Side-chain swaps in a minibinder against shikimate kinase

The target is shikimate kinase from Weissella.

Target sequence: MLSAILIGFMGAGKTTVGKTWAAAEGLPFYDTDDLIQSHTQQTPGEIFAEQGEQTFRAIEHQTLKEMLAVSEGVLATGGGIVENEANLTLLQTTEIPVIYLNAKFGTVAERLMDDQTRPLLQTQSFTDLAQTYQRRKPKYEQSADREIVVDTLSPEAVVALLHA

Starting minibinder sequence: MEKEEEKEELRKFIIILIEFYDMVQEIAEKNDEDKFEVAIIKIKERLKDGDSSLYEPFLFKLEKGENPEEIIKFIEKIMDKKLKEWHKEQ

Structure prediction before any mutation:
Amino acid sequence: MLSAILIGFMGAGKTTVGKTWAAAEGLPFYDTDDLIQSHTQQTPGEIFAEQGEQTFRAIEHQTLKEMLAVSEGVLATGGGIVENEANLTLLQTTEIPVIYLNAKFGTVAERLMDDQTRPLLQTQSFTDLAQTYQRRKPKYEQSADREIVVDTLSPEAVVALLHA
Amino acid sequence: MEKEEEKEELRKFIIILIEFYDMVQEIAEKNDEDKFEVAIIKIKERLKDGDSSLYEPFLFKLEKGENPEEIIKFIEKIMDKKLKEWHKEQ
Repeated sequence: MLSAILIGFMGAGKTTVGKTWAAAEGLPFYDTDDLIQSHTQQTPGEIFAEQGEQTFRAIEHQTLKEMLAVSEGVLATGGGIVENEANLTLLQTTEIPVIYLNAKFGTVAERLMDDQTRPLLQTQSFTDLAQTYQRRKPKYEQSADREIVVDTLSPEAVVALLHA
Repeated sequence: MEKEEEKEELRKFIIILIEFYDMVQEIAEKNDEDKFEVAIIKIKERLKDGDSSLYEPFLFKLEKGENPEEIIKFIEKIMDKKLKEWHKEQ
């Protein structure tokens, strides 16, 4: 089974930590958004725009279900994985360790403000992003077996804590 | 030079507001009135050295604000405006 499922808000470092962990252990790395894009030939944003959120969440749910049967690896998830109650149930009932990478909203907002390659705060208001963060935080907390506060940690430091 | 200073001052203000927002959100969630009073004192001290035209309406609201929820909404409104200004200068 997978060694871990990483959850957390966008900008929390799920992809970087997941890749760092997978490399250190000689494991495959998976990302639900990459898997969805590979399978559908559309980005999550394109699916949202053309088919709607409900369709995307159904595809995301099916992807998570299939990944629960994989023989090995580290899985990073999209920030919205917890928006679907069926996914919350899967995350809460799986034997796979679910790890919440907790970055404070301020850390995420500052990273996005400075990140010229990902203009998220240019396309969403601060208020909208803050409301999404507050809505999702308790769902990450409910789903996780472990929580790592990552605000001041390098990806390598986070992986070291996970191996401890 | 003056334009670069104005951009840096705007960045500093945005960062201060983000940090304060996190603090007040946590205080509201935990219902910790003592920490709220300390947070208000800290932010007032940080803002006294800034450009008063940017900060004075914010400081006034902090003095009149009675609860974390009201302050949170006020910060969100200011942040929406200031982040638009920040991105226009990029």

Every structure and every effect on binding described here is computed by prediction, and none is measured.

1. The starting design is the first template, the best design so far, against which a mutant is judged. The swap W86I scores about level with it. In the template, W86 on binder helix 4 rests against target M113. The smaller isoleucine finds no lasting partner, and binder R11 also loses its packing against M113. Since these losses cost little, the tryptophan appears to be a minor part of the interface. The swap is not kept.

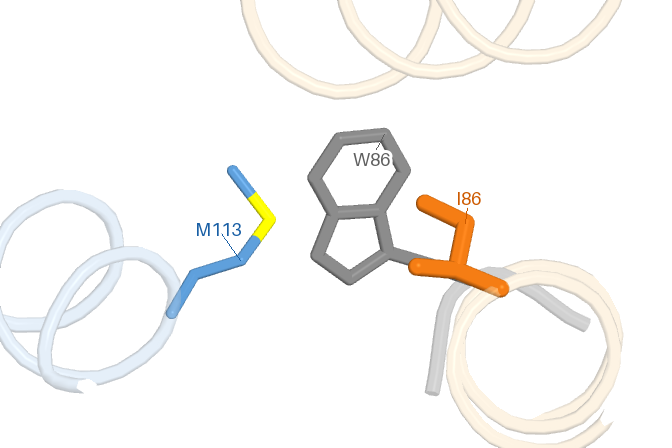
W86I beside target M113, with the old side chain in gray, the new one in orange and the target in blue. The close-ups each come from a single predicted structure, whose polar contacts are dashed; a bond that most other predictions lack is treated as absent in the text.

2. The mutant M79N scores far below the template. Binder M79, on helix 4, lies against the ring of target F126, whereas with asparagine the binder cannot be placed reliably on the target. Methionine is long, flexible and nonpolar, which suits an aromatic neighbor. A short polar amide probably cannot cover the ring, and is costly to take out of water.

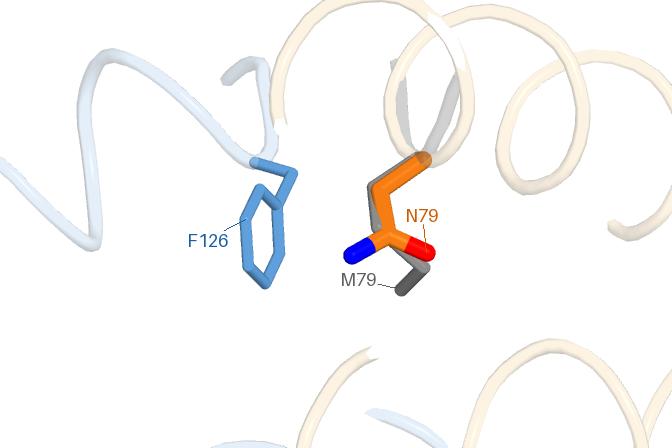
M79N shown with target F126.

3. R11N+I14M+M79K+D80Q is far inferior by the score. On helix 1 of the template, R11 and I14 both touch target M113, and R11 forms a salt bridge with target D114. On helix 4, M79 meets target F126, while D80 hydrogen-bonds to the backbone of target F126 and T127 and to the T127 side chain. The mutant has no dependable bound arrangement, so its contacts cannot be read. A charged lysine beside the ring is a plausible cause, given M79N, but the loss cannot be assigned to any one swap.

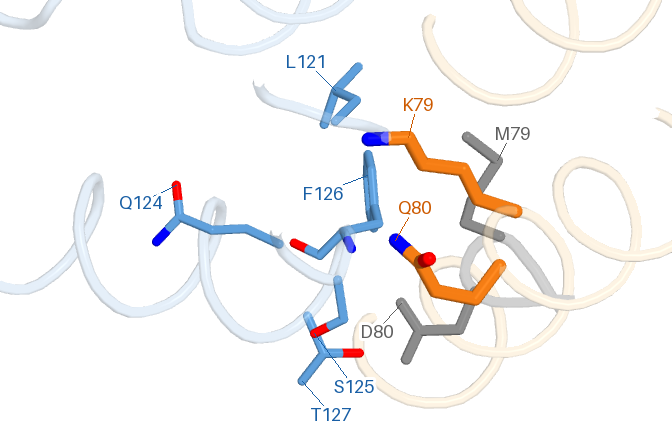
M79K and D80Q, with the mutant laid onto the template's pose, near target L121, Q124, S125, F126 and T127.

4. With D80E, the design scores below the template. Glutamate keeps the negative charge and the hydrogen bonds to the backbone of target F126 and T127. It adds packing against target S125 but gives up the bond to the T127 side chain. F126 and T127 begin a target helix, where exposed backbone NH groups welcome a carboxylate. The likely lesson is one of length: aspartate reaches both the backbone and the threonine hydroxyl, and an extra methylene group spoils that fit.

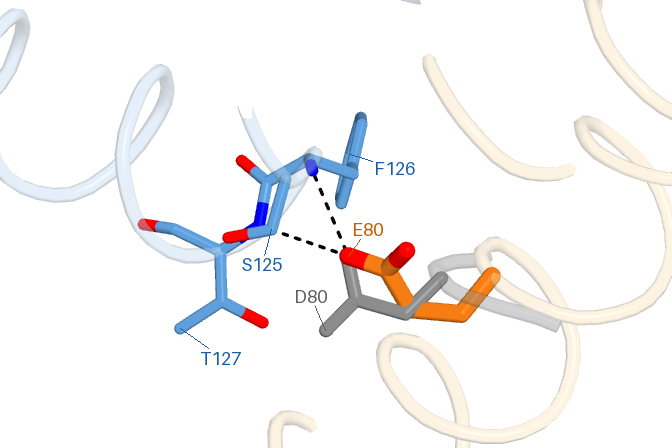
D80E with target S125, F126 and T127.

5. The swap D22L is inferior to the template by the score. Binder D22, on helix 1, touches target F105 and accepts a hydrogen bond from the backbone of target G106, in the first turn of another helix. With leucine, the position of the binder becomes uncertain. Leucine might seem a good neighbor for phenylalanine, but its side chain cannot accept a hydrogen bond, which suggests that the polar interaction is the more valuable one here.

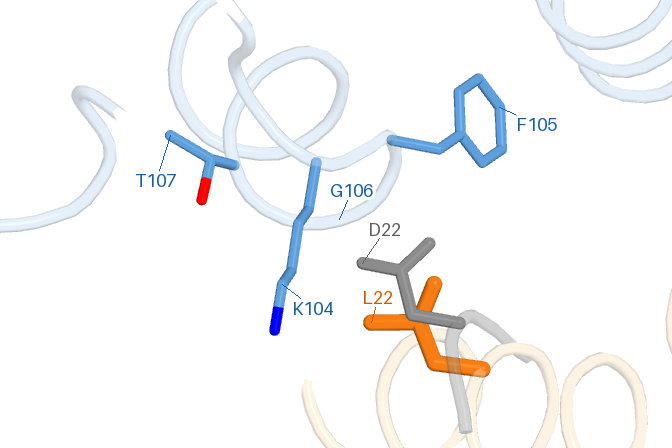
D22L next to target K104, F105, G106 and T107.

6. At the same position, D22K scores far below the template. The aspartate's contacts with target F105 and G106 give way to a complex too uncertain to interpret. Like leucine, lysine cannot accept the backbone hydrogen bond. It also brings a positive charge close to target K104 and to the partially positive amino end of a helix, which may explain why it fares worse than leucine.

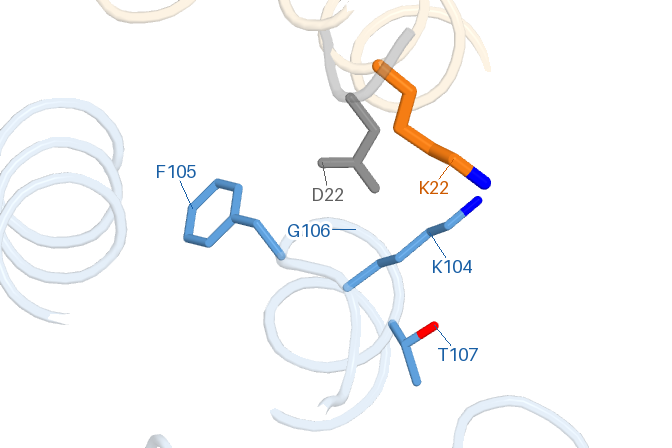
D22K, with the mutant laid onto the template's pose, beside target K104, F105, G106 and T107.

7. Y21I gives a mutant that is far inferior by the score. From binder helix 1, Y21 reaches target F105, F126 and A130, and so spans two target helices. No trustworthy placement emerges for the isoleucine mutant. Isoleucine is hydrophobic, but it is shorter and branches close to the backbone, so the reach and flat face of the ring are probably what this site needs.

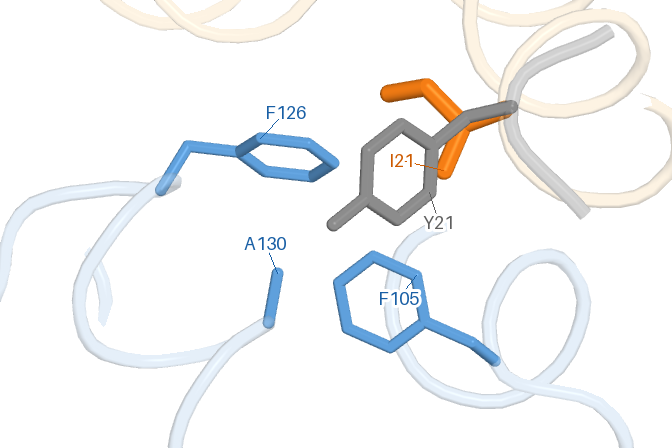
Y21I among target F105, F126 and A130.

8. The combination I15Q+Y21E+D80N+Q90E scores far below the template. Before the swaps, binder I15 leans on target E110, binder Y21 and D80 make the contacts already described, and Q90, in the binder's terminal loop, only grazes target Q116. Afterward the prediction settles on no clear binding mode. Y21E puts a charge on a nonpolar patch, and D80N removes one from the start of a target helix. Either could be harmful, but this mutant does not separate them from each other or from the other swaps.

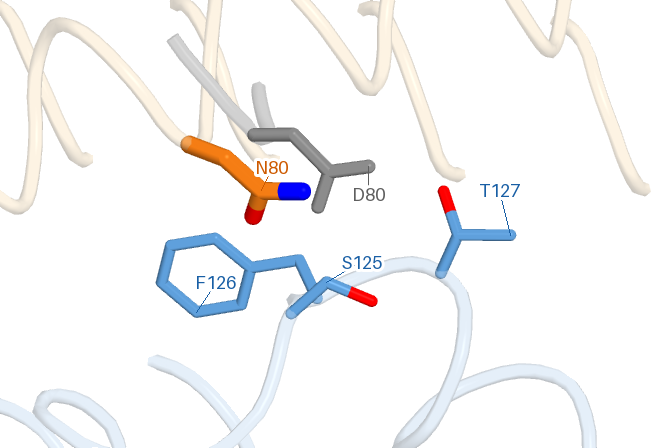
The D80N swap of this mutant, with target S125, F126 and T127.

9. By the score, E76D is inferior to the template. Binder E76, on helix 4, lies along target F126 and T127 without forming a salt bridge or hydrogen bond to them. Aspartate retains the charge on a shorter stem, and the docking becomes doubtful. One reading is that the useful part of the glutamate is its nonpolar stem, and that shortening it removes packing while drawing the charge toward the ring.

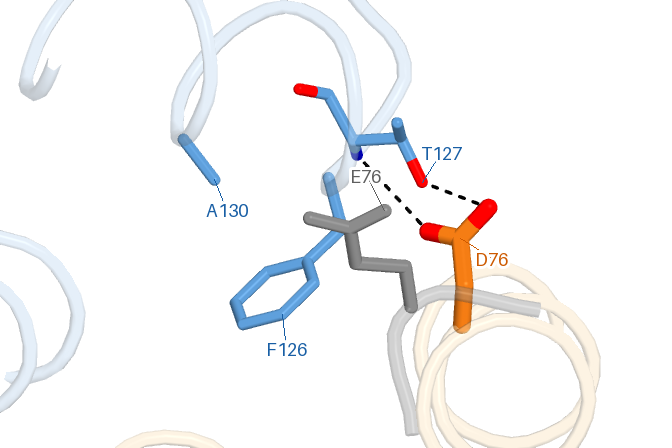
E76D facing target F126, T127 and A130.

10. At the same position, E76L scores far above the template. Leucine keeps the packing against target F126 and T127 and extends it to target A130. Other contacts adjust as well: binder I14 gains target F126, binder D80 gains target S125, and binder D22 trades target F105 for K104. Meanwhile binder Y21 loses target F126, and binder Q25 slips away from target Q134. Together with E76D, the result suggests that this site rewards nonpolar surface, which leucine supplies without the cost of burying a carboxylate. The E76L mutant becomes the template.

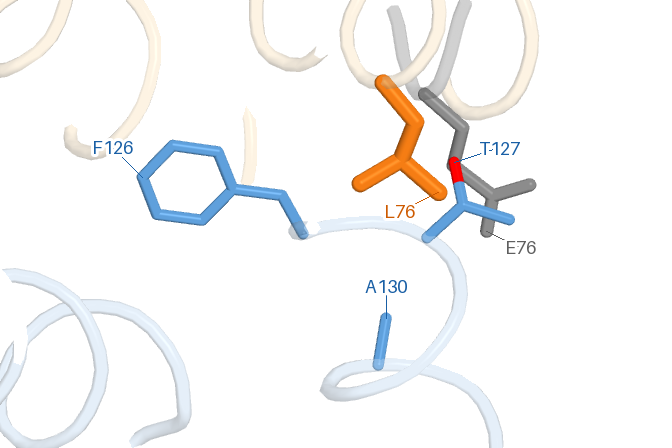
E76L facing target F126, T127 and A130.

11. The swap I18L scores about the same as the new template. Binder I18, on helix 1, contacts target G106, A109 and F126. Leucine holds these and also reaches target F105 and E110. The two side chains are isomers of similar hydrophobicity and seem to fill the site about equally well, so a wider set of neighbors need not mean stronger predicted binding. The template retains I18.

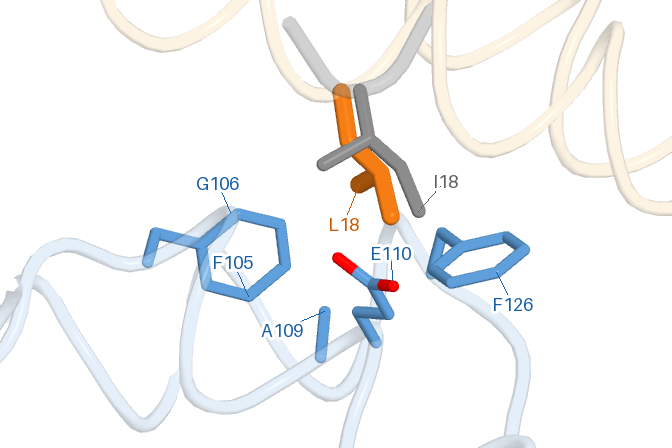
I18L with target F105, G106, A109, E110 and F126.

12. E2S leaves the score essentially unchanged. Position 2 sits at the beginning of binder helix 1, and neither glutamate nor serine makes a persistent contact with the target. A neutral result is unsurprising away from the interface, and the swap is not carried forward.

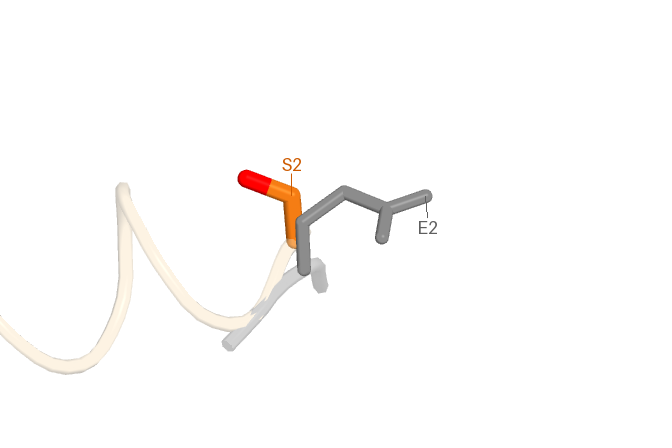
E2S, with no target residue near enough to be drawn.

13. The mutant D22M+E29Q+M79Y+D80N is far inferior to the template by the score. The binder shifts on the target. Its M22 abandons target K104 and the G106 backbone for target F105, A130, Y133 and Q134. Its N80 hydrogen-bonds to target T123 in place of F126 and T127. Binder Q29 bonds to target Q134, which E29 only brushed, and binder Y79 stays on target F126 while bonding to the backbone of target L121. The packing of binder I14, I15, I18 and Y21 is also rearranged. The new contacts plausibly fail to make up for the loss of both aspartates from the target's helix ends, although no single swap is isolated.

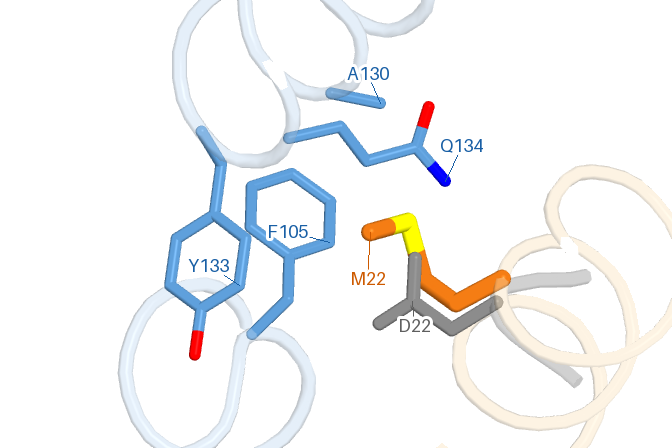
D22M, with the template binder laid onto the mutant's pose, near target F105, A130, Y133 and Q134.

14. With M79R, the design scores far below the template. Where methionine sat against target F126, arginine leaves the complex without a reliable geometry. Arginine has ample length, so shortness alone is unlikely to be the trouble at this position. Asparagine, arginine and, in a combined mutant, lysine all point to a site that tolerates strongly polar groups poorly.

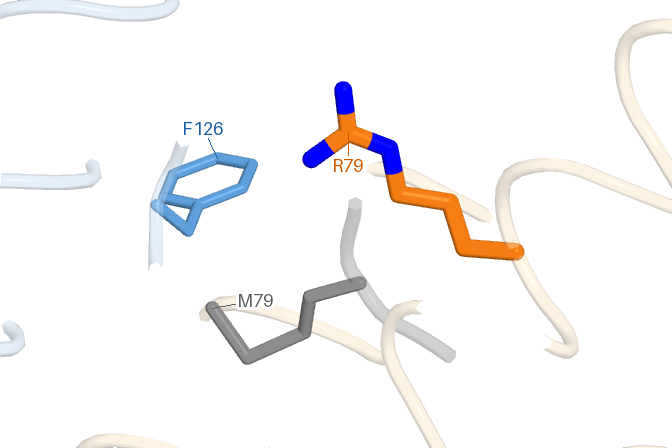
M79R, with the mutant laid onto the template's pose, beside target F126.

15. D22S scores below the template. Binder D22 rests on target K104 and bonds to the backbone of target G106, while serine makes only glancing contact with target F105 and G106. A hydroxyl can accept a hydrogen bond, but serine is probably too short to make this one, and it lacks the negative charge that suits the start of a helix. The template keeps D22.

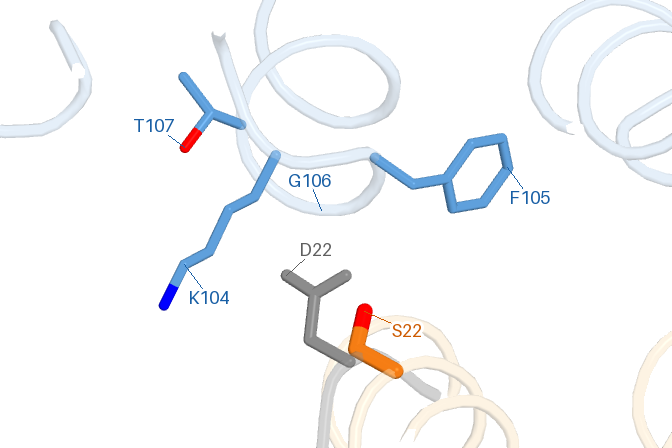
D22S next to target K104, F105, G106 and T107.

16. K7A+I18L+Q25R+H87Q is superior to the template by the score. On binder helix 1, position 7 has no stable target contact before or after, L18 again adds target F105 and E110, and R25 settles against target Q134, which Q25 scarcely reached. On helix 4, Q87 preserves the histidine's hydrogen bond to the backbone of target L121 but drops its packing on target Q122. Binder D80 also loses touch with target S125. I18L was neutral alone, so the gain presumably involves the other swaps or their combination, and the contacts do not settle which. All four are carried forward.

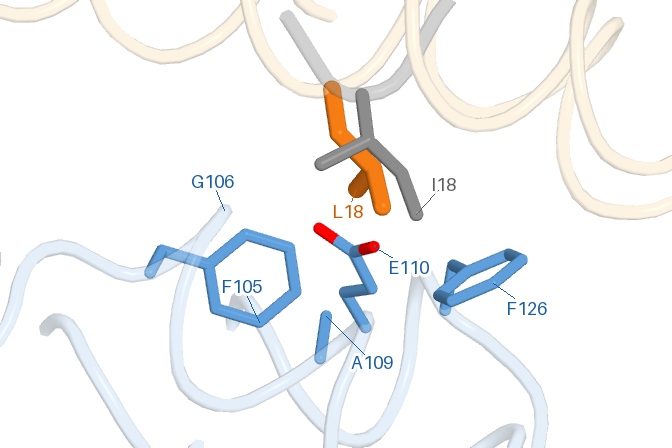
The I18L swap of this mutant, with target F105, G106, A109, E110 and F126.

The best design overall is mutant 16, which differs from the start by K7A+I18L+Q25R+E76L+H87Q. It scores far above the starting design, and its interface is predicted with confidence.

Final sequence: MEKEEEAEELRKFIIILLEFYDMVREIAEKNDEDKFEVAIIKIKERLKDGDSSLYEPFLFKLEKGENPEEIIKFILKIMDKKLKEWQKEQ

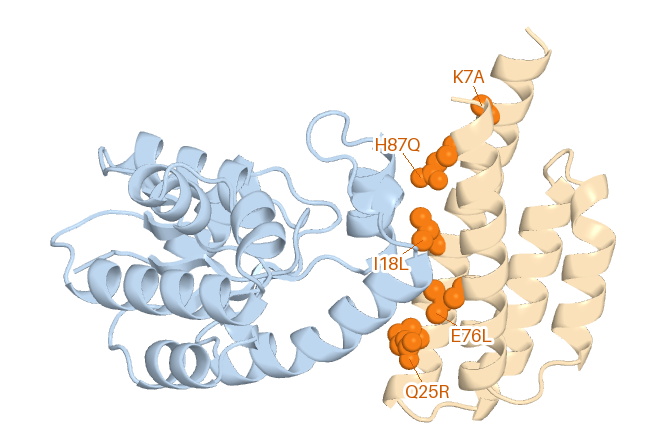
The whole final complex, with the target in pale blue, the binder in pale orange and the side chains that differ from the start as orange spheres.

Against this target, the predictions favor a nonpolar cluster around target F126, supplied by binder I14 and L18 on helix 1 and L76, M79 and L83 on helix 4. Leucine at 76 is the only swap shown to help on its own. Methionine is favored at 79, and either leucine or isoleucine serves at 18. Next to this cluster, binder position 21 favors the tyrosine ring, which covers target F105 and A130.

The predictions also favor aspartate at binder positions 22 and 80, each bonding to the backbone at the start of a target helix, the first at G106 and the second at F126 and T127. The rim appears more forgiving: binder W86 can give way to isoleucine, and arginine at 25 and glutamine at 87 are accommodated. The changes to avoid in the binder, as modelled, are a strongly polar or charged residue at 79, an acidic one at 76, loss of the ring at 21, a longer acid at 80, and replacement of the aspartate at 22, above all by a positive charge.